Designing a nanobody against a Nocardiaceae ImmA/IrrE family metallo-endopeptidase

Target, possibly a single domain of the enzyme: MRAAWTTDGIYLDRALGQAARRCALTHEIVHLERGPVPRNPVLAAAEERIVADIAARRLIPLRSLLDAFMWAKPTNHHDLADELWVDVPTLRIRLSGLDRHEVAELNRAIDRRWPWHID

Starting nanobody: EVQLVESGGGLVQAGESLRLSCAASGSISIYNSLGWYRQPPGKQREGVAAINSADSIEYAESVKGRFAISKANAKNTVYLQMNSLRPEDTAVYYCKVKLGELSYWGQGTQVTVSS

The target site combines a helical surface, including Phe69, His77, Asn107 and Ile110, with a loop around Thr75 and a tail running from Trp114 to Asp119. CDR1 and CDR3 of the nanobody reach both helices and tail, while CDR2 lies mostly against the tail. All structures and binding effects here are computed, and would take experiments to confirm.

Numbering is sequential along each chain and follows no antibody scheme. Every mutation is in the nanobody, and each step is compared with the baseline, the best design so far.

1. Asn32 to Val and Ser33 to Asp in CDR1 come with Leu102 to Phe in CDR3. Asn32 rests on target Asn107, Ser33 hydrogen-bonds to target Trp116, and Leu102 sits against target Phe69 and Thr75 through His77. The combination is predicted to weaken binding greatly. No reliable binding mode emerges, so the damage cannot be traced to one mutation.

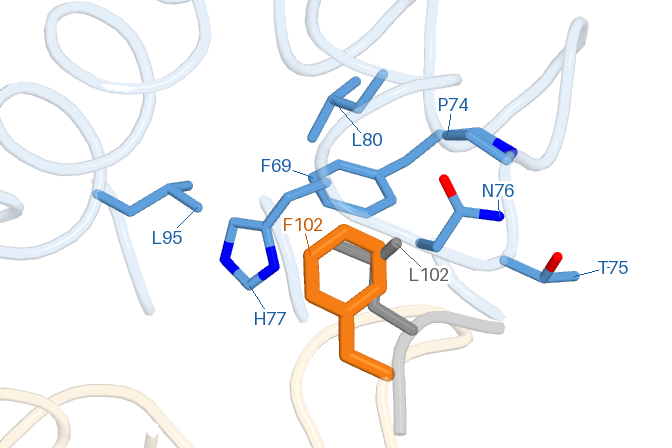
Leu102 to Phe, old side chain gray and new orange, with target residues including Phe69, Thr75 and His77 in blue. Only one of the repeated predictions is pictured each time, with dashes for its possible hydrogen bonds; the discussion ignores those that don't recur across predictions.

2. Gly100 to Arg changes a CDR3 residue that only grazes target Ile110. It scores far below the baseline. The nanobody has no convincing placement, perhaps because arginine lacks room or the loop needs glycine's flexibility.

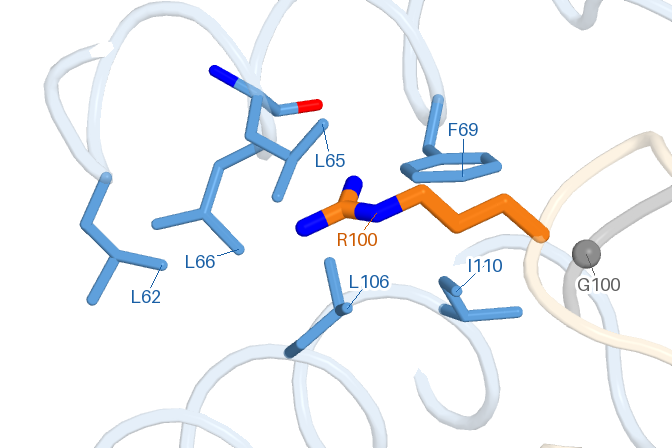
Gly100 to Arg, overlaid on the baseline pose near target Phe69 and Ile110.

3. Tyr59 to Arg in CDR2 joins Glu101 to Ala and Leu102 to Met in CDR3. Tyr59 has no lasting contact, Glu101 skims target Lys73 through Thr75, and Leu102 occupies the patch beside target Phe69. The set is predicted to be beneficial and becomes the baseline. Met102 keeps leucine's contacts and adds target Pro74 and Leu80, Ala101 meets target Trp114, and Arg59 just brushes target Ile118. Flexible methionine may fill the patch better than branched leucine, though the gain belongs to the trio.

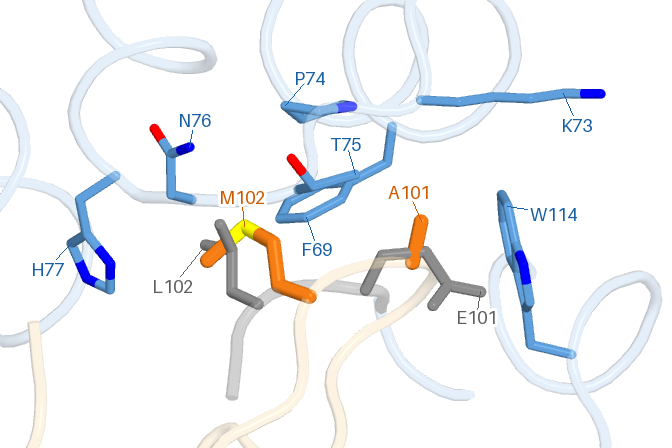
Leu102 to Met and Glu101 to Ala, with target Phe69, Pro74, His77 and Trp114.

4. Asn32 to Gln is combined with Asn52 to Ala and Ile57 to Thr in CDR2. Asn32 now touches target Ile110 and hydrogen-bonds to target Asp111 and the Trp114 backbone. Asn52 lies against target Trp116, which Ile57 scarcely reaches. These mutations are expected to reduce affinity sharply. The bound arrangement becomes uncertain, possibly because glutamine overshoots asparagine's partners or alanine leaves the tryptophan less covered.

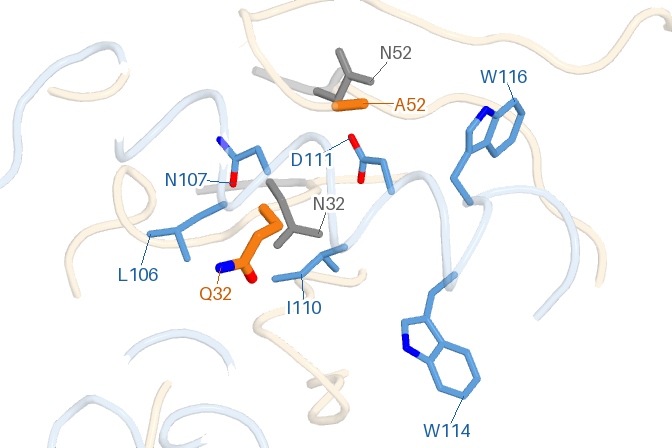
Asn32 to Gln and Asn52 to Ala, with target Asp111, Trp114 and Trp116.

5. Ile30 to Thr, Asn52 to Asp and Leu99 to Tyr alter all three CDRs. Ile30 contacts target Leu95, Asn52 target Trp116, and Leu99 target Phe69, Leu106 and Ile110. The result is predicted to be strongly deleterious. No dependable complex forms in the model, and adding polarity against these hydrophobic surfaces is a plausible cause.

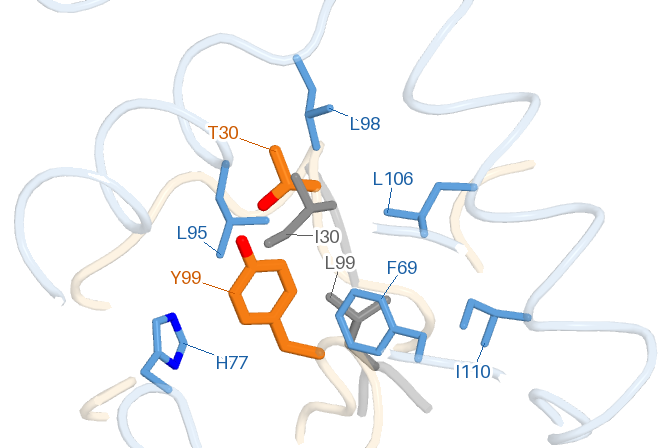
Leu99 to Tyr and Ile30 to Thr, overlaid on the baseline pose near target Phe69, Leu95 and Ile110.

6. Ser103 to Gln changes a CDR3 residue with no consistent target contact. It scores above the baseline and is carried forward. Gln103 only brushes target Thr75, while nanobody Asn32 gains a backbone hydrogen bond to target Asn107. The local contact explains little, so the effect may be indirect.

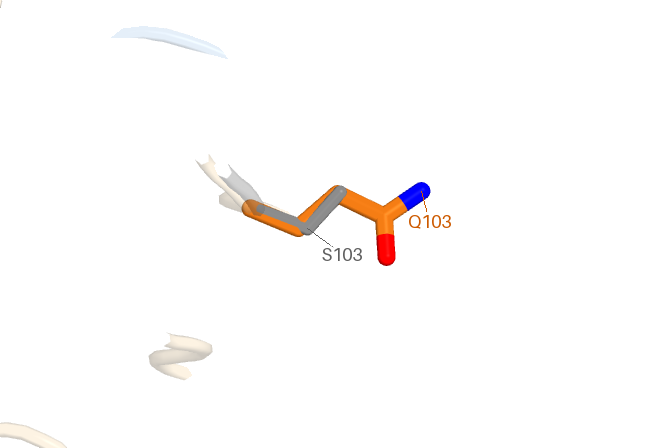
Ser103 to Gln, with no target residue close enough to draw.

7. Glu58 to Tyr replaces a CDR2 residue that lies along target Trp116, His117 and Ile118, hydrogen-bonding to the histidine and the isoleucine backbone. The mutation is predicted to weaken binding substantially. Tyr58 still touches target Trp116 and Ile118 but makes neither hydrogen bond, suggesting that an aromatic ring cannot replace the carboxylate's polar hold on the tail.

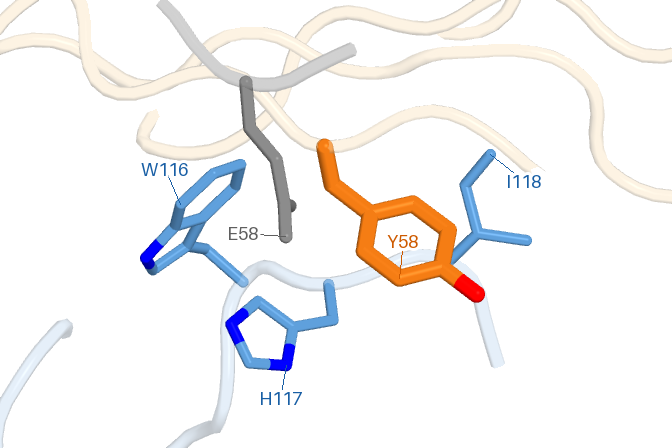
Glu58 to Tyr beside target Trp116, His117 and Ile118.

8. Arg59 to Tyr and Ala101 to Glu restore two starting residues, alongside Gln103 to Glu. Ala101 rests on target Trp114, while Arg59 and Gln103 graze target Ile118 and Thr75 respectively. This variant scores below the baseline. Glu101 contacts target Thr75 and hydrogen-bonds to target Trp114, but nanobody Asn32 loses its bonds to target Asn107 and Trp114, and nanobody Ile30 leaves target Leu95. The CDR1 losses may outweigh the new contacts.

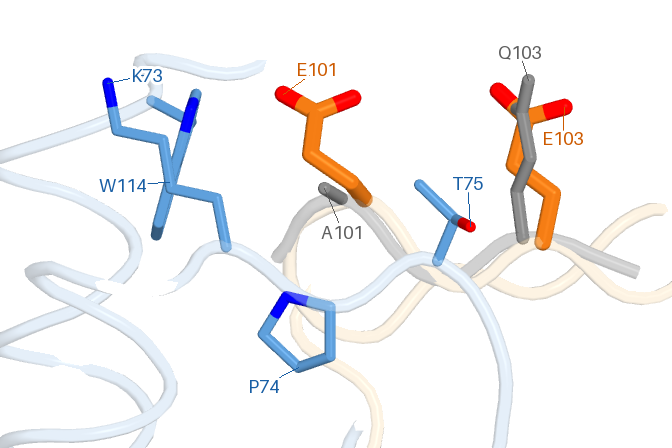
Ala101 to Glu and Gln103 to Glu, with target Lys73, Thr75 and Trp114.

9. Ser33 to Asp, Gly100 to Leu and Tyr104 to Arg come together. Ser33 hydrogen-bonds to the backbone of target Trp116, Gly100 skims target Ile110 and Trp114, and Tyr104 in CDR3 both leans on and hydrogen-bonds to target His77. The set is expected to reduce affinity severely. It yields no trustworthy placement. As in steps 1 and 2, charge at position 33 or bulk at 100 could be responsible, but so could losing the tyrosine.

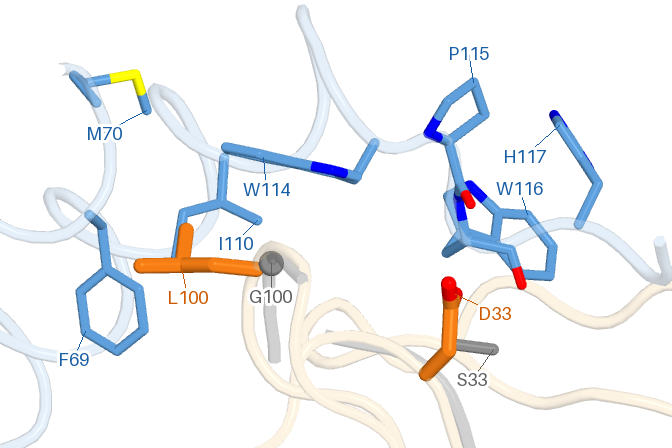
Gly100 to Leu and Ser33 to Asp, overlaid on the baseline pose near target Ile110, Trp114 and Trp116.

10. Asn32 to Arg accompanies Ser53 to Leu and Leu99 to His. Asn32 bonds to target Asn107, Asp111 and Trp114, Ser53 in CDR2 lightly touches target Val103 and Asn107, and Leu99 sits among target Phe69, Leu106 and Ile110. The variant scores far below the baseline. Its contacts are unresolved, but arginine may be too long for asparagine's niche despite the nearby acid, and histidine too polar for leucine's.

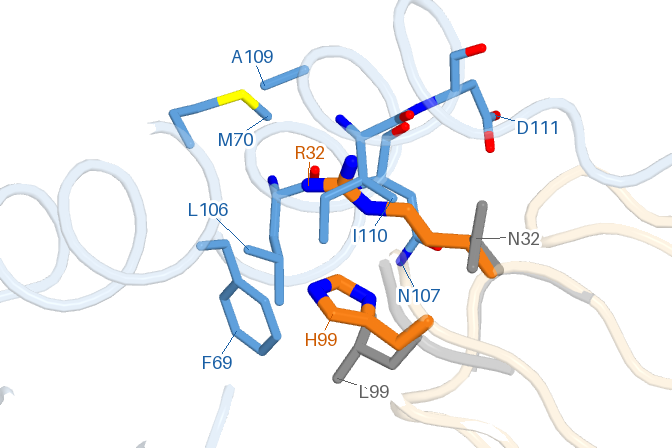
Asn32 to Arg and Leu99 to His, overlaid on the baseline pose near target Phe69, Ile110 and Asp111.

11. Ile30 to Gln, Glu58 to Asn and Ala101 to Leu are next. Ile30 lies on target Leu95 and Leu98, Glu58 bonds to target His117 and Ile118, and Ala101 meets target Trp114. Together they are predicted to be highly deleterious. Leu101 adds contact with target Lys73, but Gln30 hardly reaches the leucines and Asn58 loses both of glutamate's hydrogen bonds. That loss echoes step 7, although it is not isolated here.

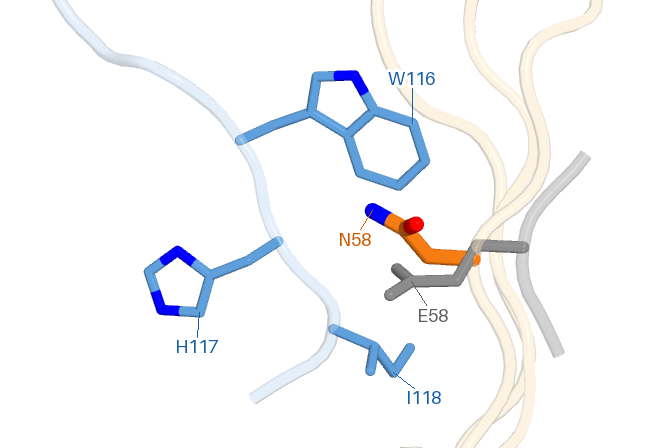
Glu58 to Asn beside target Trp116, His117 and Ile118.

12. Leu99 to Phe enlarges the side chain against target Phe69, Leu106 and Ile110. It is predicted to weaken binding. Phe99 trades target Leu106 for Leu95, and nanobody Asn32 and Tyr104 each lose a hydrogen bond. The ring is suitably hydrophobic but may nudge the surrounding loops out of position.

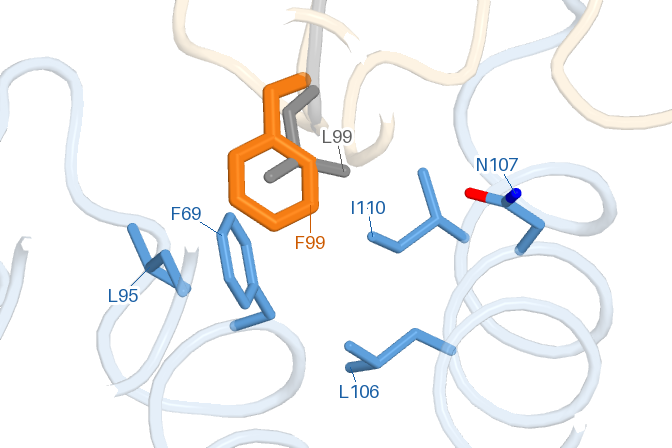
Leu99 to Phe among target Phe69, Leu95, Leu106 and Ile110.

13. Met102 to Ser shortens the residue contacting target Phe69, Pro74 through His77, and Leu80. This mutation is expected to reduce affinity greatly. No clear binding mode remains, probably because a small polar side chain leaves that patch unfilled.

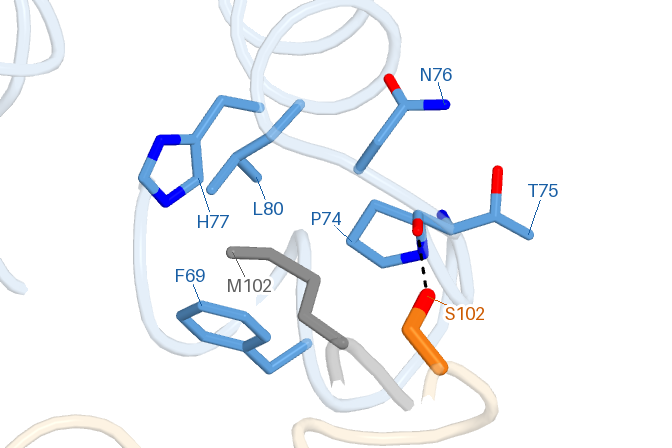
Met102 to Ser among target Phe69, Pro74, His77 and Leu80.

14. Ser29 to His changes a CDR1 residue in marginal contact with target Val103. It is predicted to strengthen binding markedly and joins the baseline. His29 lies against target Ser96 and hydrogen-bonds to the backbone of target Leu98. Elsewhere, nanobody Glu1 gains a bond to the target His77 backbone. Histidine likely bridges a gap that serine is too short to cross.

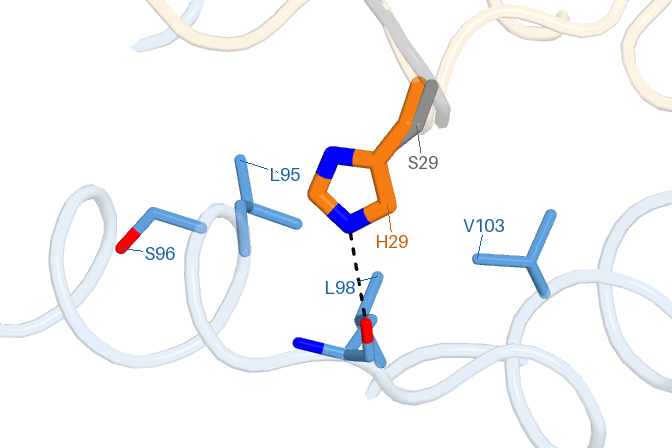
Ser29 to His near target Leu95, Ser96, Leu98 and Val103.

15. Ser27 to Asp alters a CDR1 residue resting on target Ser96. The change is predicted to be about neutral, and Ser27 stays. Asp27 keeps the contact and adds a hydrogen bond to the same serine, whose value may be offset by the cost of stripping water from a carboxylate.

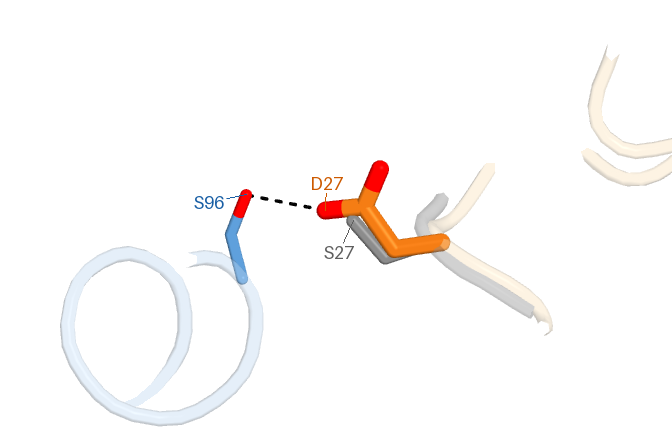
Ser27 to Asp beside target Ser96.

16. Leu99 to Tyr is now tried alone, with the leucine touching target Phe69 and Ile110. It scores below the baseline. Tyr99 retains both partners, but nanobody Met102 loses target Pro74 and Leu80, and nanobody Tyr104 loses its bond to the target His77 backbone. As with phenylalanine, the ring appears to fit at its neighbours' expense.

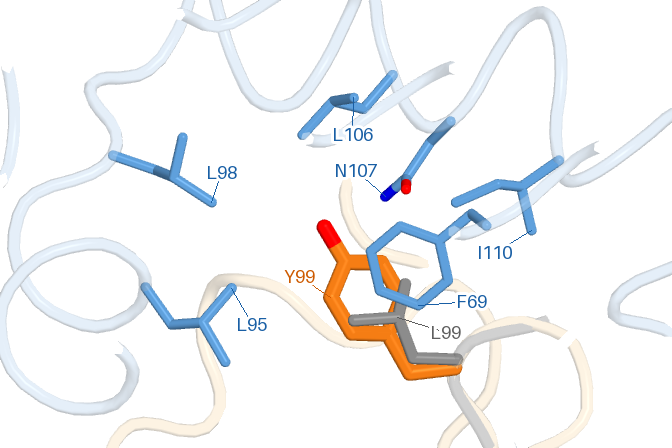
Leu99 to Tyr among target Phe69, Leu95, Leu106 and Ile110.

17. Tyr31 to Asp and Asn32 to Gln in CDR1 accompany Ala101 to Lys. Tyr31 grazes target His77 and Asn107, Asn32 bonds to target Asp111 and Trp114, and Ala101 now contacts target Lys73 and Trp114. The set is predicted to weaken binding drastically. The nanobody cannot be placed reliably. Glutamine at 32 is a suspect shared with step 4, though Lys101 could also repel target Lys73.

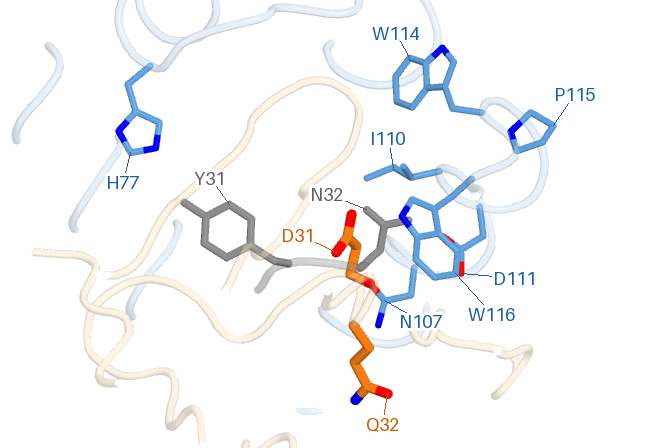
Asn32 to Gln and Tyr31 to Asp, with target His77, Asn107, Asp111 and Trp114.

The best design comes from step 14 and scores far above the start, with a confidently modelled interface. It carries Ser29 to His, Tyr59 to Arg, Glu101 to Ala, Leu102 to Met and Ser103 to Gln.

Final nanobody: EVQLVESGGGLVQAGESLRLSCAASGSIHIYNSLGWYRQPPGKQREGVAAINSADSIERAESVKGRFAISKANAKNTVYLQMNSLRPEDTAVYYCKVKLGAMQYWGQGTQVTVSS

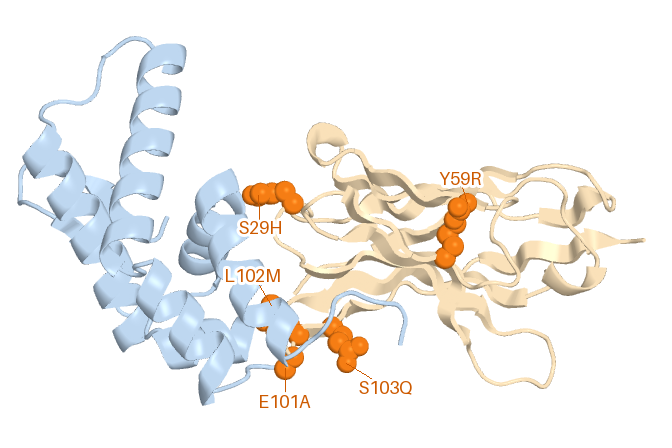
The final complex, target pale blue and nanobody pale orange, with side chains that differ from the start as orange spheres.

Against this target's helices, the predictions favor nonaromatic hydrophobic side chains: Met102 between target Phe69, Pro74 and Leu80, Leu99 on target Phe69 and Ile110, and Ile30 on target Leu95 and Leu98. Around them they favor polar groups with matching reach: His29 for the target Leu98 backbone and Glu58 for target His117 and Ile118. Asn32, Ser33 and Tyr104 hydrogen-bond to target Asp111, Trp116 and His77 respectively and look worth keeping, though like Ile30 they are mutated only in combinations. Nanobody Lys96 and Lys98, never varied, form salt bridges with target Asp119.

The predictions argue against aromatic rings at nanobody position 99, arginine in place of Gly100, serine at 102 and tyrosine at 58. They favor extending a marginal contact, as at position 29, while preserving the packing and hydrogen bonds already in place.